# Nanobody swaps against the IS640 transposase catalytic domain

The surface covered by this nanobody (VHH) was a patch of β-strands and neighbouring loops, with a little helix, on the integrase catalytic domain of the transposase for insertion sequence element IS640 from Shigella sonnei. Nothing here was measured: the structures came from a prediction model, and every effect on binding reflects that model's assessment of the interface.

Target sequence: FETQPGYQLQHDWGEVEVEVAGQRCKVNFAVNTLGFSRSFHVFAAPKHDAEHTYESLVRAFRYFGGCVKTVLVDNQKAAVLKNNNGKVVFNSGFLLLADHYNFLPRACRPRRARTKGKVERMVKYLKENFFVRYRRFDSFTHVNQQLEQWIADVADKRELRQFKETPEQRSRWSR

Starting nanobody sequence: EVQLVESGGGLVQAGGSLRLSCVASGIIYEDDALAWYRQPPGNERDWVATIVEDYTRYADSVKGRFTVSRDNAKNTLYLQMNSLEPEDTATYYCWDEDRKIWGQGTLVTVSS

Predicted starting complex, target first:
Amino acid sequence: FETQPGYQLQHDWGEVEVEVAGQRCKVNFAVNTLGFSRSFHVFAAPKHDAEHTYESLVRAFRYFGGCVKTVLVDNQKAAVLKNNNGKVVFNSGFLLLADHYNFLPRACRPRRARTKGKVERMVKYLKENFFVRYRRFDSFTHVNQQLEQWIADVADKRELRQFKETPEQRSRWSR
Amino acid sequence: EVQLVESGGGLVQAGGSLRLSCVASGIIYEDDALAWYRQPPGNERDWVATIVEDYTRYADSVKGRFTVSRDNAKNTLYLQMNSLEPEDTATYYCWDEDRKIWGQGTLVTVSS
């Protein structure tokens, strides 16, 4: 089959300790990946609360230029209030976001890794390829500017050479 | 190994209705992402609808006319298609996102 089946976004937070404004601090970075593409987007923030989690998703949708069919998240409070043996209660703010962008929320289940293997690999990739090289920043705005440039110029283009099509080209069609 | 089998396709006049079924040979969990796709003759396969738990989403072209549902006790996914139009003519496929498997498809032909 040549048609891509659905577009799933996988979301996770990573953290790293770097220097921001002269201080060593913990930088949280939200990684959002597309399931059938090597495209991903990263948003750095001082916290991984609901506000920053939703902001990271909105920024990712804008970057990809299209909607996804499902969003897979971990059992974090920004998205999941309860996960009682297969009965998931999503945060009302997350449900409003899901309704607005017309995607279905999904949560990782304890019984089985409804795996975020692709997004987990991308978190590791960022730590090993970006945060190893870039360790001092003037602000969180500076972190995000450097991340956005690096993703656009280095990561996306390099990962797709074998497939003839950049993630940006693929994402535009998912609209 | 799980297999998906669609049924319920056939010939129907424009304005008519059909109900498609997709039966899985194994257990479908409530939080599995299950979907319907369709492939019009000579065209690529297009997304129709997705269901996860009690949540559903639809392609704009079918909203208000099609309803996706599931019966977990029977390991079955349904697609109720109402107000059918000739442009709905396609082979309809069931898709399991988590297992990455397709059914064999069932042909729906809508005559004018």

Residues are numbered sequentially along each chain, not by an antibody scheme. All swaps were in the binder, and each trial was built on and compared with the incumbent, the best design up to that point.

## Trial 1: p.Ile51Pro and p.Trp95Gly

Ile51 in CDR2 became proline and Trp95 in CDR3 became glycine. Neither had known contacts, because the starting design could not be placed reliably on the target. The pair came out behind in the prediction and was dropped. The variant had no dependable placement either. Proline restricts the backbone and glycine removes a large side chain, so either might have unsettled the nanobody itself.

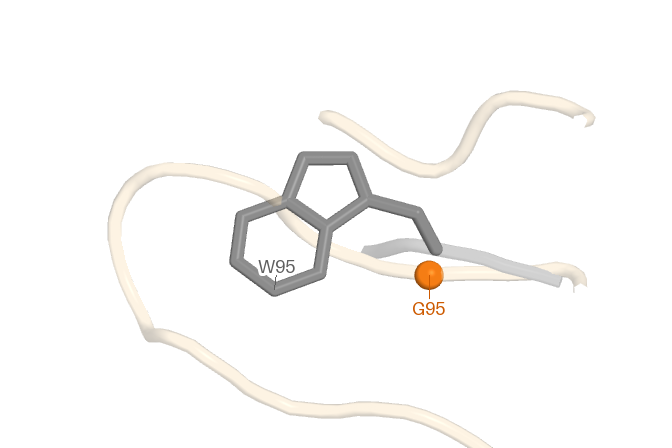
The p.Trp95Gly site, with the old binder overlaid on the new pose and no target residue near enough to draw; close-ups show the old side chain in gray, the new one in orange and target residues in blue. Dashes in these pictures mark polar contacts in a single prediction; the description keeps to bonds found in a majority of the models.

## Trial 2: p.Ala33Trp and p.Arg57Ser

These swaps enlarged Ala33 in CDR1 and shortened Arg57 in CDR2, both still without assignable partners. Computed binding went down, so the starting design stayed. The pose remained uncertain, leaving no contacts to explain the decline.

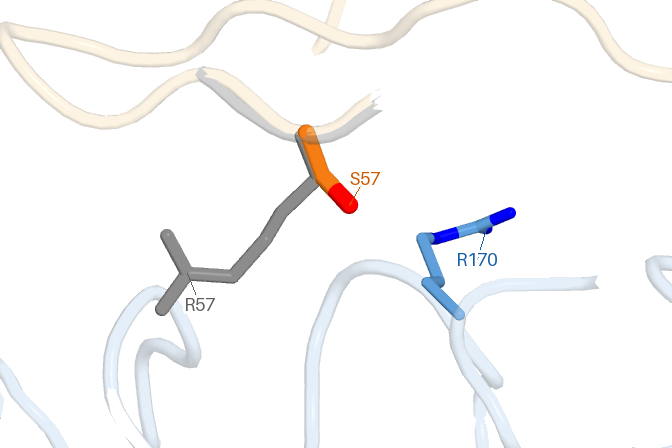
The p.Arg57Ser swap near target Arg170, with the old binder overlaid on the new pose.

## Trial 3: p.Asp31Asn

Asp31 in CDR1, which had no established contacts, was replaced by its neutral amide. This variant also fell behind the starting design in the prediction. The loss of negative charge may have mattered, but without a trustworthy pose it could not be tied to any target residue.

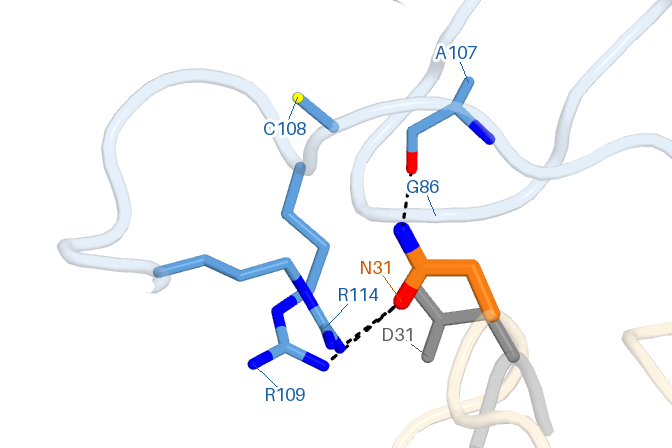
The p.Asp31Asn swap with target Gly86, Ala107, Cys108, Arg109 and Arg114.

## Trial 4: p.Glu53Asn and p.Lys100Leu

Two charged residues of the unplaced starting design, Glu53 in CDR2 and Lys100 in CDR3, were made neutral. Computed binding went up, and the double variant became the incumbent. The model now settled on a pose, in which Asn53 just grazed target Gly86 and Leu100 rested against target Phe36. Leucine is a natural partner for an aromatic ring, but the gain could not be assigned to either swap alone.

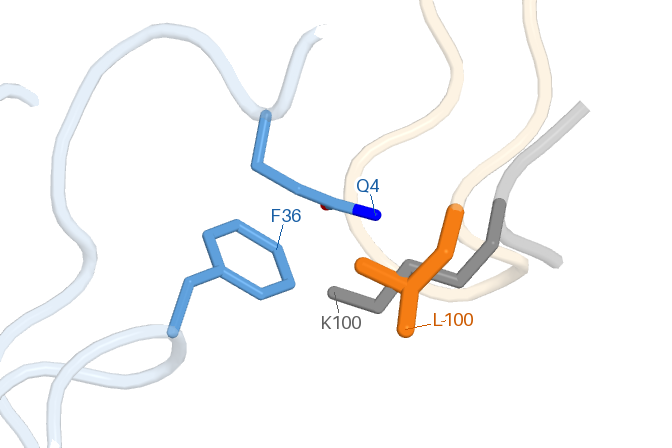
The p.Lys100Leu swap with target Gln4 and Phe36.

## Trial 5: p.Arg57Lys

Arg57 in CDR2 was exchanged for lysine. The arginine had hydrogen-bonded to target Asn102 and to the backbone of Ala98 and Phe103, while lying against Asn102 and Leu104. The lysine variant came out behind in the prediction and was set aside. It no longer had a reliable pose. Lysine keeps the charge, but its single amino group probably could not reproduce the spread of hydrogen bonds made by arginine's broad guanidinium.

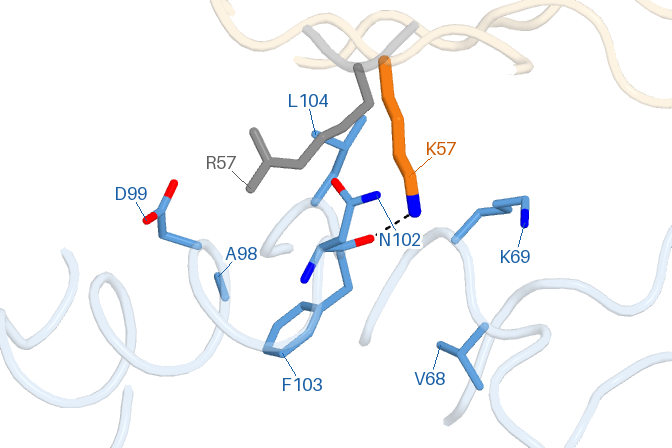
The p.Arg57Lys swap with target Lys69, Ala98, Asn102, Phe103 and Leu104.

## Trial 6: p.Arg57Leu

The same arginine, with its hydrogen bonds around target Asn102 and its contact with Leu104, was replaced by leucine. The prediction put this design ahead, and Leu57 was carried forward. It nestled against target Lys69, Asn102 and Leu104, and binder Tyr55 gained contact with target Pro105. Arginine's hydrogen bonds were evidently dispensable. A compact, uncharged side chain likely suited Leu104 and the hydrocarbon stem of Lys69 better than either positive residue had.

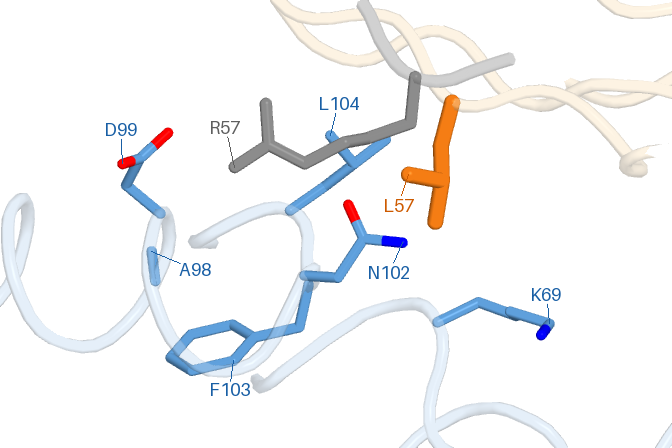
The p.Arg57Leu swap with target Lys69, Ala98, Asn102, Phe103 and Leu104.

## Trial 7: p.Asn53Asp and p.Leu57Tyr

In CDR2, Asn53 became aspartate and Leu57 became tyrosine. The asparagine had only brushed target Gly86, while the leucine had sat against Lys69, Asn102 and Leu104. Computed binding dropped steeply, and neither swap was kept. The model could no longer place the binder with confidence. Tyrosine may have been too bulky, or restoring an acid at 53 may have been costly; the trial did not separate the two.

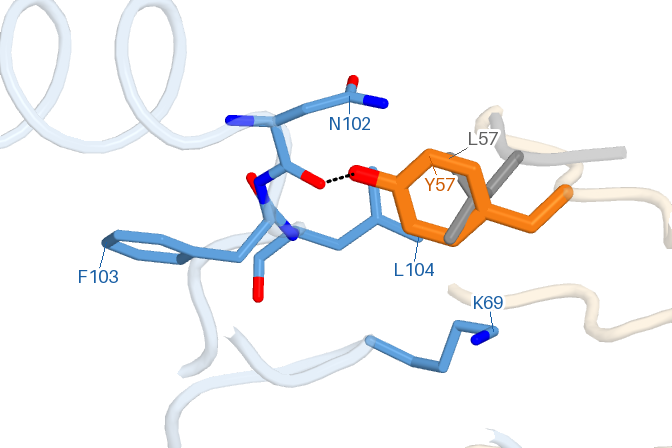
The p.Leu57Tyr swap with target Lys69, Asn102, Phe103 and Leu104.

## Trial 8: p.Glu97Gln

Glu97 in CDR3 became glutamine. It had lain against target Gln8 and Thr70, hydrogen-bonding to both, and formed a salt bridge with Arg106. Computed binding was essentially level, and the incumbent stayed. Gln97 kept the hydrogen bonds but lacked the salt bridge. Binder Tyr37 gained a hydrogen bond to the backbone of target Gly6, while binder Trp102 lost one to the backbone of Thr3. A polar group of this length seemed sufficient, with the charge optional.

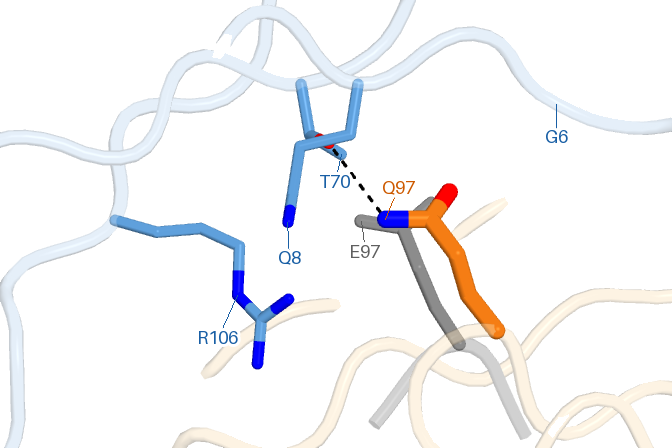
The p.Glu97Gln swap with target Gly6, Gln8, Thr70 and Arg106.

## Trial 9: p.Val52Pro

Proline replaced Val52 in CDR2, which had pressed against target Leu104 and Arg106. The variant finished far behind in the prediction and was discarded. No credible pose remained. Proline is close to valine in size, so the likelier cause was its constrained backbone and missing amide hydrogen, which could have distorted CDR2.

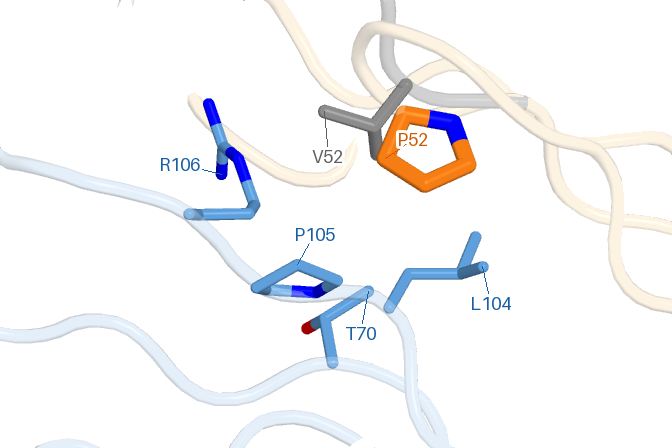
The p.Val52Pro variant overlaid on the earlier design's pose, with target Thr70, Leu104, Pro105 and Arg106.

## Trial 10: p.Tyr55Arg

Tyr55 in CDR2, whose side chain had met target Leu95 and Pro105, was changed to arginine. Computed binding rose, making this the new incumbent. Arg55 touched the same residues, presumably through the hydrocarbon part of its long side chain. Elsewhere, binder Leu100 gained contact with target Gln4, and binder Trp102 lost its hydrogen bond to the Thr3 backbone. These contacts did not clearly explain the gain.

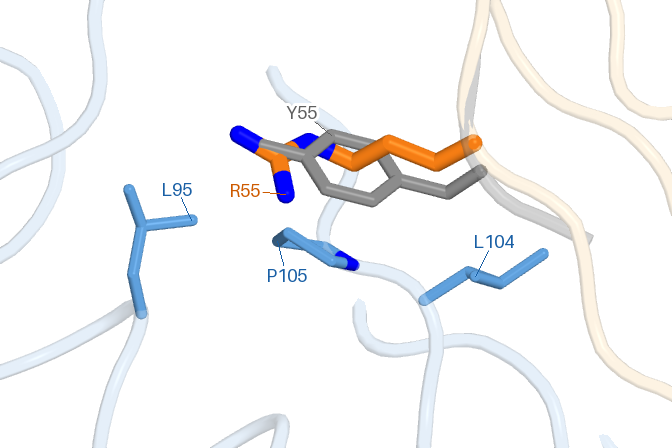
The p.Tyr55Arg swap with target Leu95, Leu104 and Pro105.

## Trial 11: p.Glu97Met and p.Asp98His

Two adjacent CDR3 acids were replaced, Glu97 by methionine and Asp98 by histidine. Both had formed salt bridges with target Arg106, and Glu97 had also hydrogen-bonded to Gln8 and Thr70. The prediction placed the pair far behind the incumbent, which was retained. The variant had no dependable pose. Taking both acidic partners from Arg106, along with the polar group at 97, probably removed an anchor of the interface.

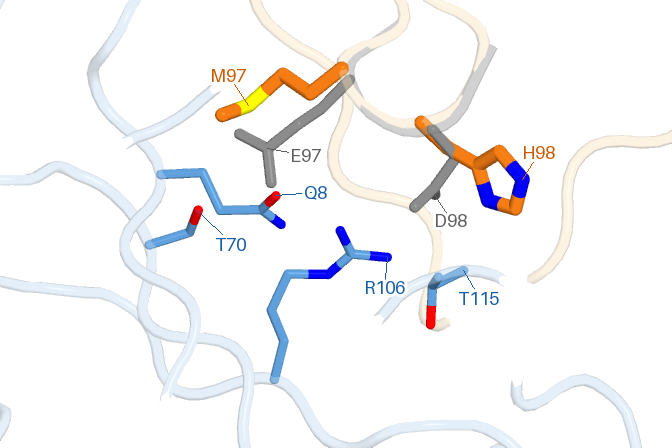
The p.Glu97Met and p.Asp98His variant overlaid on the earlier design's pose, with target Gln8, Thr70, Arg106 and Thr115.

## Trial 12: p.Asp31Asn

The swap from trial 3 was now made on a design with a defined pose. Here Asp31 had touched target Gly86 and Arg109, formed a salt bridge with Arg109, and hydrogen-bonded through its own backbone to Arg106. Computed binding went down, and aspartate was retained.

Asn31 kept the backbone bond and added a hydrogen bond to the backbone of target Ala107, but lost Gly86 and Arg109. Binder Trp95 parted from target Gln4, and binder Glu97 lost its close fit with Thr70 and its salt bridge to Arg106. A neutral hydrogen bond apparently could not replace the charge pairing with Arg109.

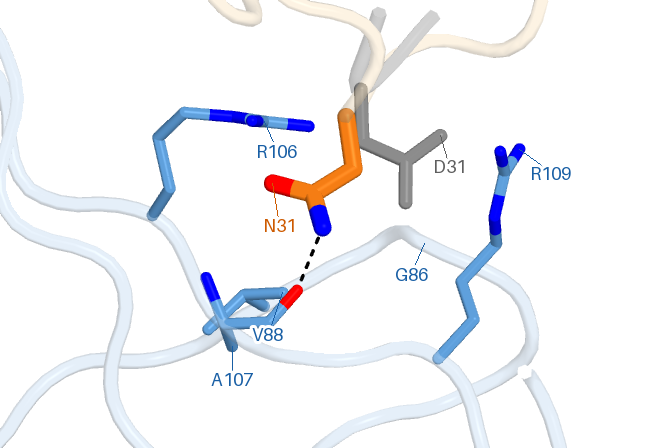
The p.Asp31Asn swap with target Gly86, Val88, Arg106, Ala107 and Arg109.

## Trial 13: p.Glu97Met

Methionine alone replaced Glu97, the partner of target Gln8, Thr70 and Arg106. It came out behind in the prediction and was not adopted. Met97 lay against target Gly6, Gln8 and Thr70 without hydrogen bonds, and the pose shifted. Binder Trp95 and Leu100 moved from target Gln4 to Phe36, Asp31 left target Gly86, and Tyr37 bonded to the Gly6 backbone.

Since glutamine had been tolerated, the missing polar group was a likelier cause than the missing charge. The larger fall in trial 11 suggested that Asp98 also mattered, at least once Glu97 was gone.

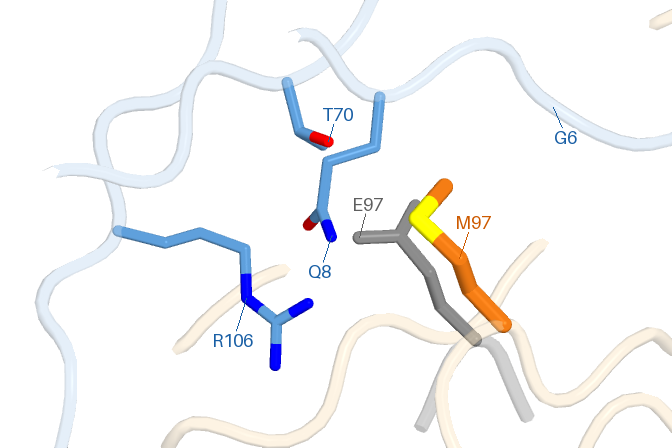
The p.Glu97Met swap with target Gly6, Gln8, Thr70 and Arg106.

## Trial 14: p.Leu57Lys

Lysine was introduced at Leu57, which had fitted against target Lys69, Asn102 and Leu104. Computed binding fell a long way, so leucine stayed. Lys57 still touched Asn102 and Leu104 and hydrogen-bonded to the Asn102 backbone, but it had no contact with Lys69. Binder Glu97 also lost its close fit with target Thr70. A positive charge near Lys69 was probably unfavorable, a cost that arginine may have partly offset with its richer hydrogen bonding.

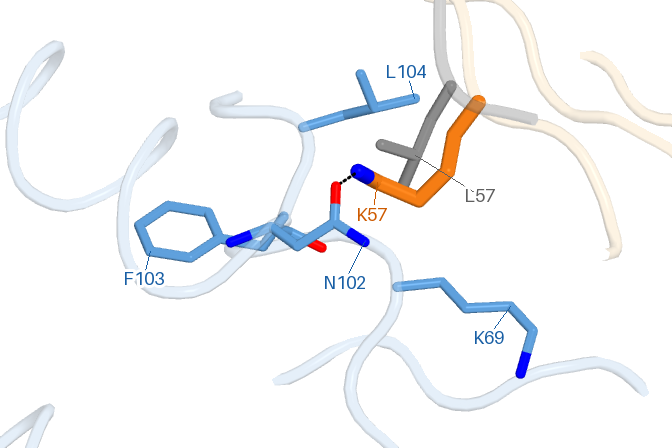
The p.Leu57Lys swap with target Lys69, Asn102, Phe103 and Leu104.

## Trial 15: p.Ala33Gln

Ala33 in CDR1, a small residue against target Arg106, was lengthened to glutamine. The variant trailed the incumbent in the prediction and was dropped. Gln33 hydrogen-bonded to target Gln8, Thr70 and Arg106 and lay against the latter two. However, binder Glu97 lost its bond to Gln8, Thr50 lost contact with target Leu104, and Leu57 with target Asn102. The longer side chain seemed to compete with Glu97 and loosen the fit of CDR2.

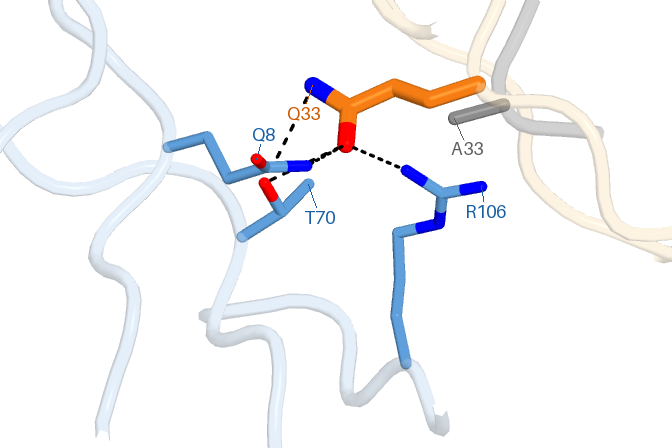
The p.Ala33Gln swap with target Gln8, Thr70 and Arg106.

## Trial 16: p.Leu100Lys

Leu100 in CDR3, by then resting against target Gln4, was returned to the original lysine. Computed binding was about unchanged, and the incumbent kept its leucine. Lys100 had no persistent target contact, and binder Glu97 lost its hydrogen bonds to target Gln8 and Thr70 and its close fit with Thr70. Position 100 therefore appeared to contribute little in this background. The result also cautioned against reading too much into individual hydrogen bonds at 97.

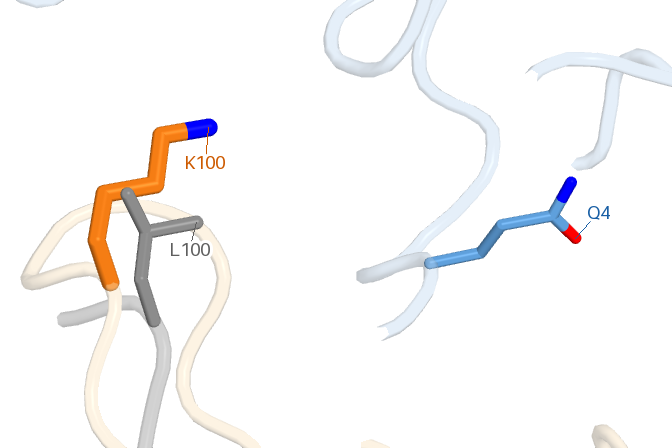
The p.Leu100Lys swap with target Gln4.

## Trial 17: p.Tyr29Trp and p.Arg55Met

Tyr29 in CDR1 became tryptophan and Arg55 in CDR2 became methionine. The tyrosine had lain against target Arg109 and Arg112, and the arginine against Leu95 and Pro105. Together the swaps lowered computed binding, and both were rejected.

The pose shifted, leaving Trp29 without a stable partner and Met55 against target Leu104 and Pro105. Binder Glu30 gained salt bridges with target Arg109 and Arg112, and binder Glu97 traded its bond to the Gln8 side chain for one to that residue's backbone. Binder Asp31 and Trp95 lost target Gly86 and Gln4, respectively. The new salt bridges apparently did not offset the lost contacts, though neither swap could be singled out.

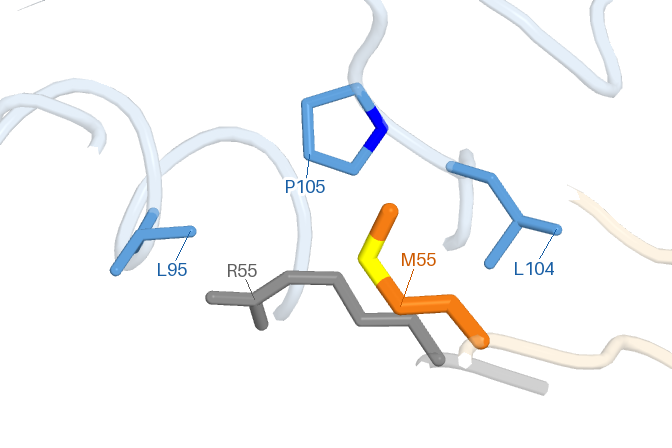
The p.Arg55Met swap with target Leu95, Leu104 and Pro105.

## Trial 18: p.Val52Ile and p.Trp95Glu

Val52 in CDR2, which had touched target Leu104 and Arg106, became isoleucine. Trp95 in CDR3, which had covered target Gln4 and Pro5, became glutamate. The design came out behind in the prediction, leaving the incumbent in place.

Ile52 kept valine's partners, whereas Glu95 found no lasting contact. In the shifted pose, binder Glu30 lay against target Lys87 and Thr50 hydrogen-bonded to target Lys69, but binder Ala33 lost Arg106 and Glu97 lost Gln8. Removing the aromatic surface against Pro5 was a plausible cause, although isoleucine's extra bulk could also have displaced its neighbours.

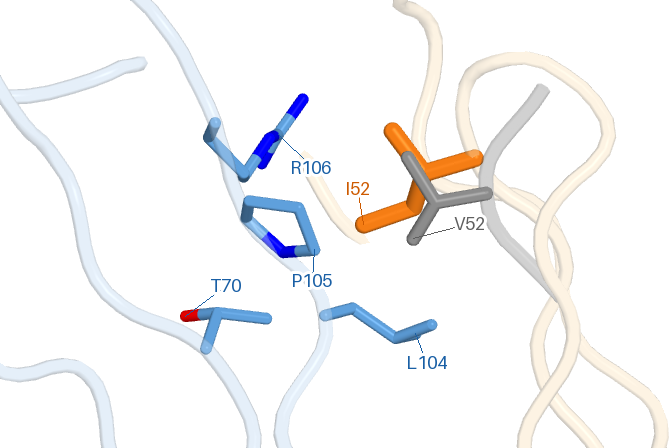
The p.Val52Ile swap with target Thr70, Leu104, Pro105 and Arg106.

## The best design

The best design was the one from trial 10, carrying p.Glu53Asn, p.Tyr55Arg, p.Arg57Leu and p.Lys100Leu. It came out far ahead of the start in the prediction, with a moderately confident modelled interface.

Final nanobody sequence: EVQLVESGGGLVQAGGSLRLSCVASGIIYEDDALAWYRQPPGNERDWVATIVNDRTLYADSVKGRFTVSRDNAKNTLYLQMNSLEPEDTATYYCWDEDRLIWGQGTLVTVSS

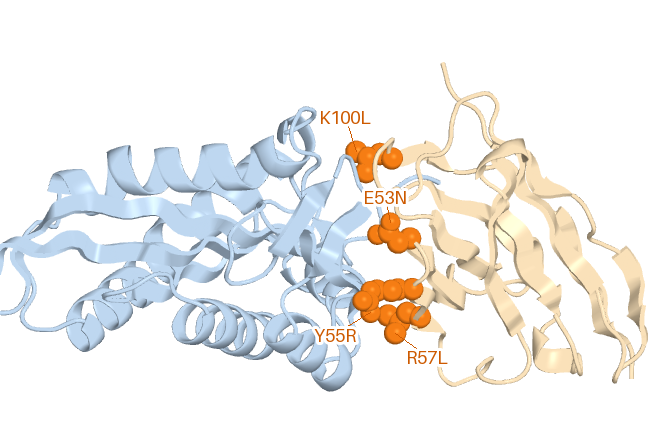
The whole final complex, with the target in pale blue, the binder in pale orange and the side chains that differ from the start as orange spheres.

## What the predictions favored on this target

The predictions favored acidic binder residues facing the target's basic ones. Asp31 and Asp32 paired with target Arg109, Glu30 with Lys87, and Glu97 and Asp98 with Arg106. The charge was best supported at 31, where asparagine lowered computed binding twice. Position 97 accepted glutamate or glutamine beside target Gln8 and Thr70, but methionine was disfavored.

Around target Leu104, the favored CDR2 presented compact side chains: Thr50, Val52 and especially Leu57. Arginine was preferred to tyrosine at 55, against target Leu95 and Pro105, and alanine to glutamine at 33, beside Arg106. Binder Tyr37, Trp95 and Trp102 met target Pro5, Trp47 met Lys69, and Tyr29 met Arg109 and Arg112, although none of these aromatics was tested alone. Position 100 tolerated leucine or lysine.

The changes most strongly disfavored in the predictions were lysine at 57, proline at 52, replacing both CDR3 acids at 97 and 98, and combining Asp53 with Tyr57. New hydrogen bonds or salt bridges did not raise computed binding when they came at the expense of the surrounding fit.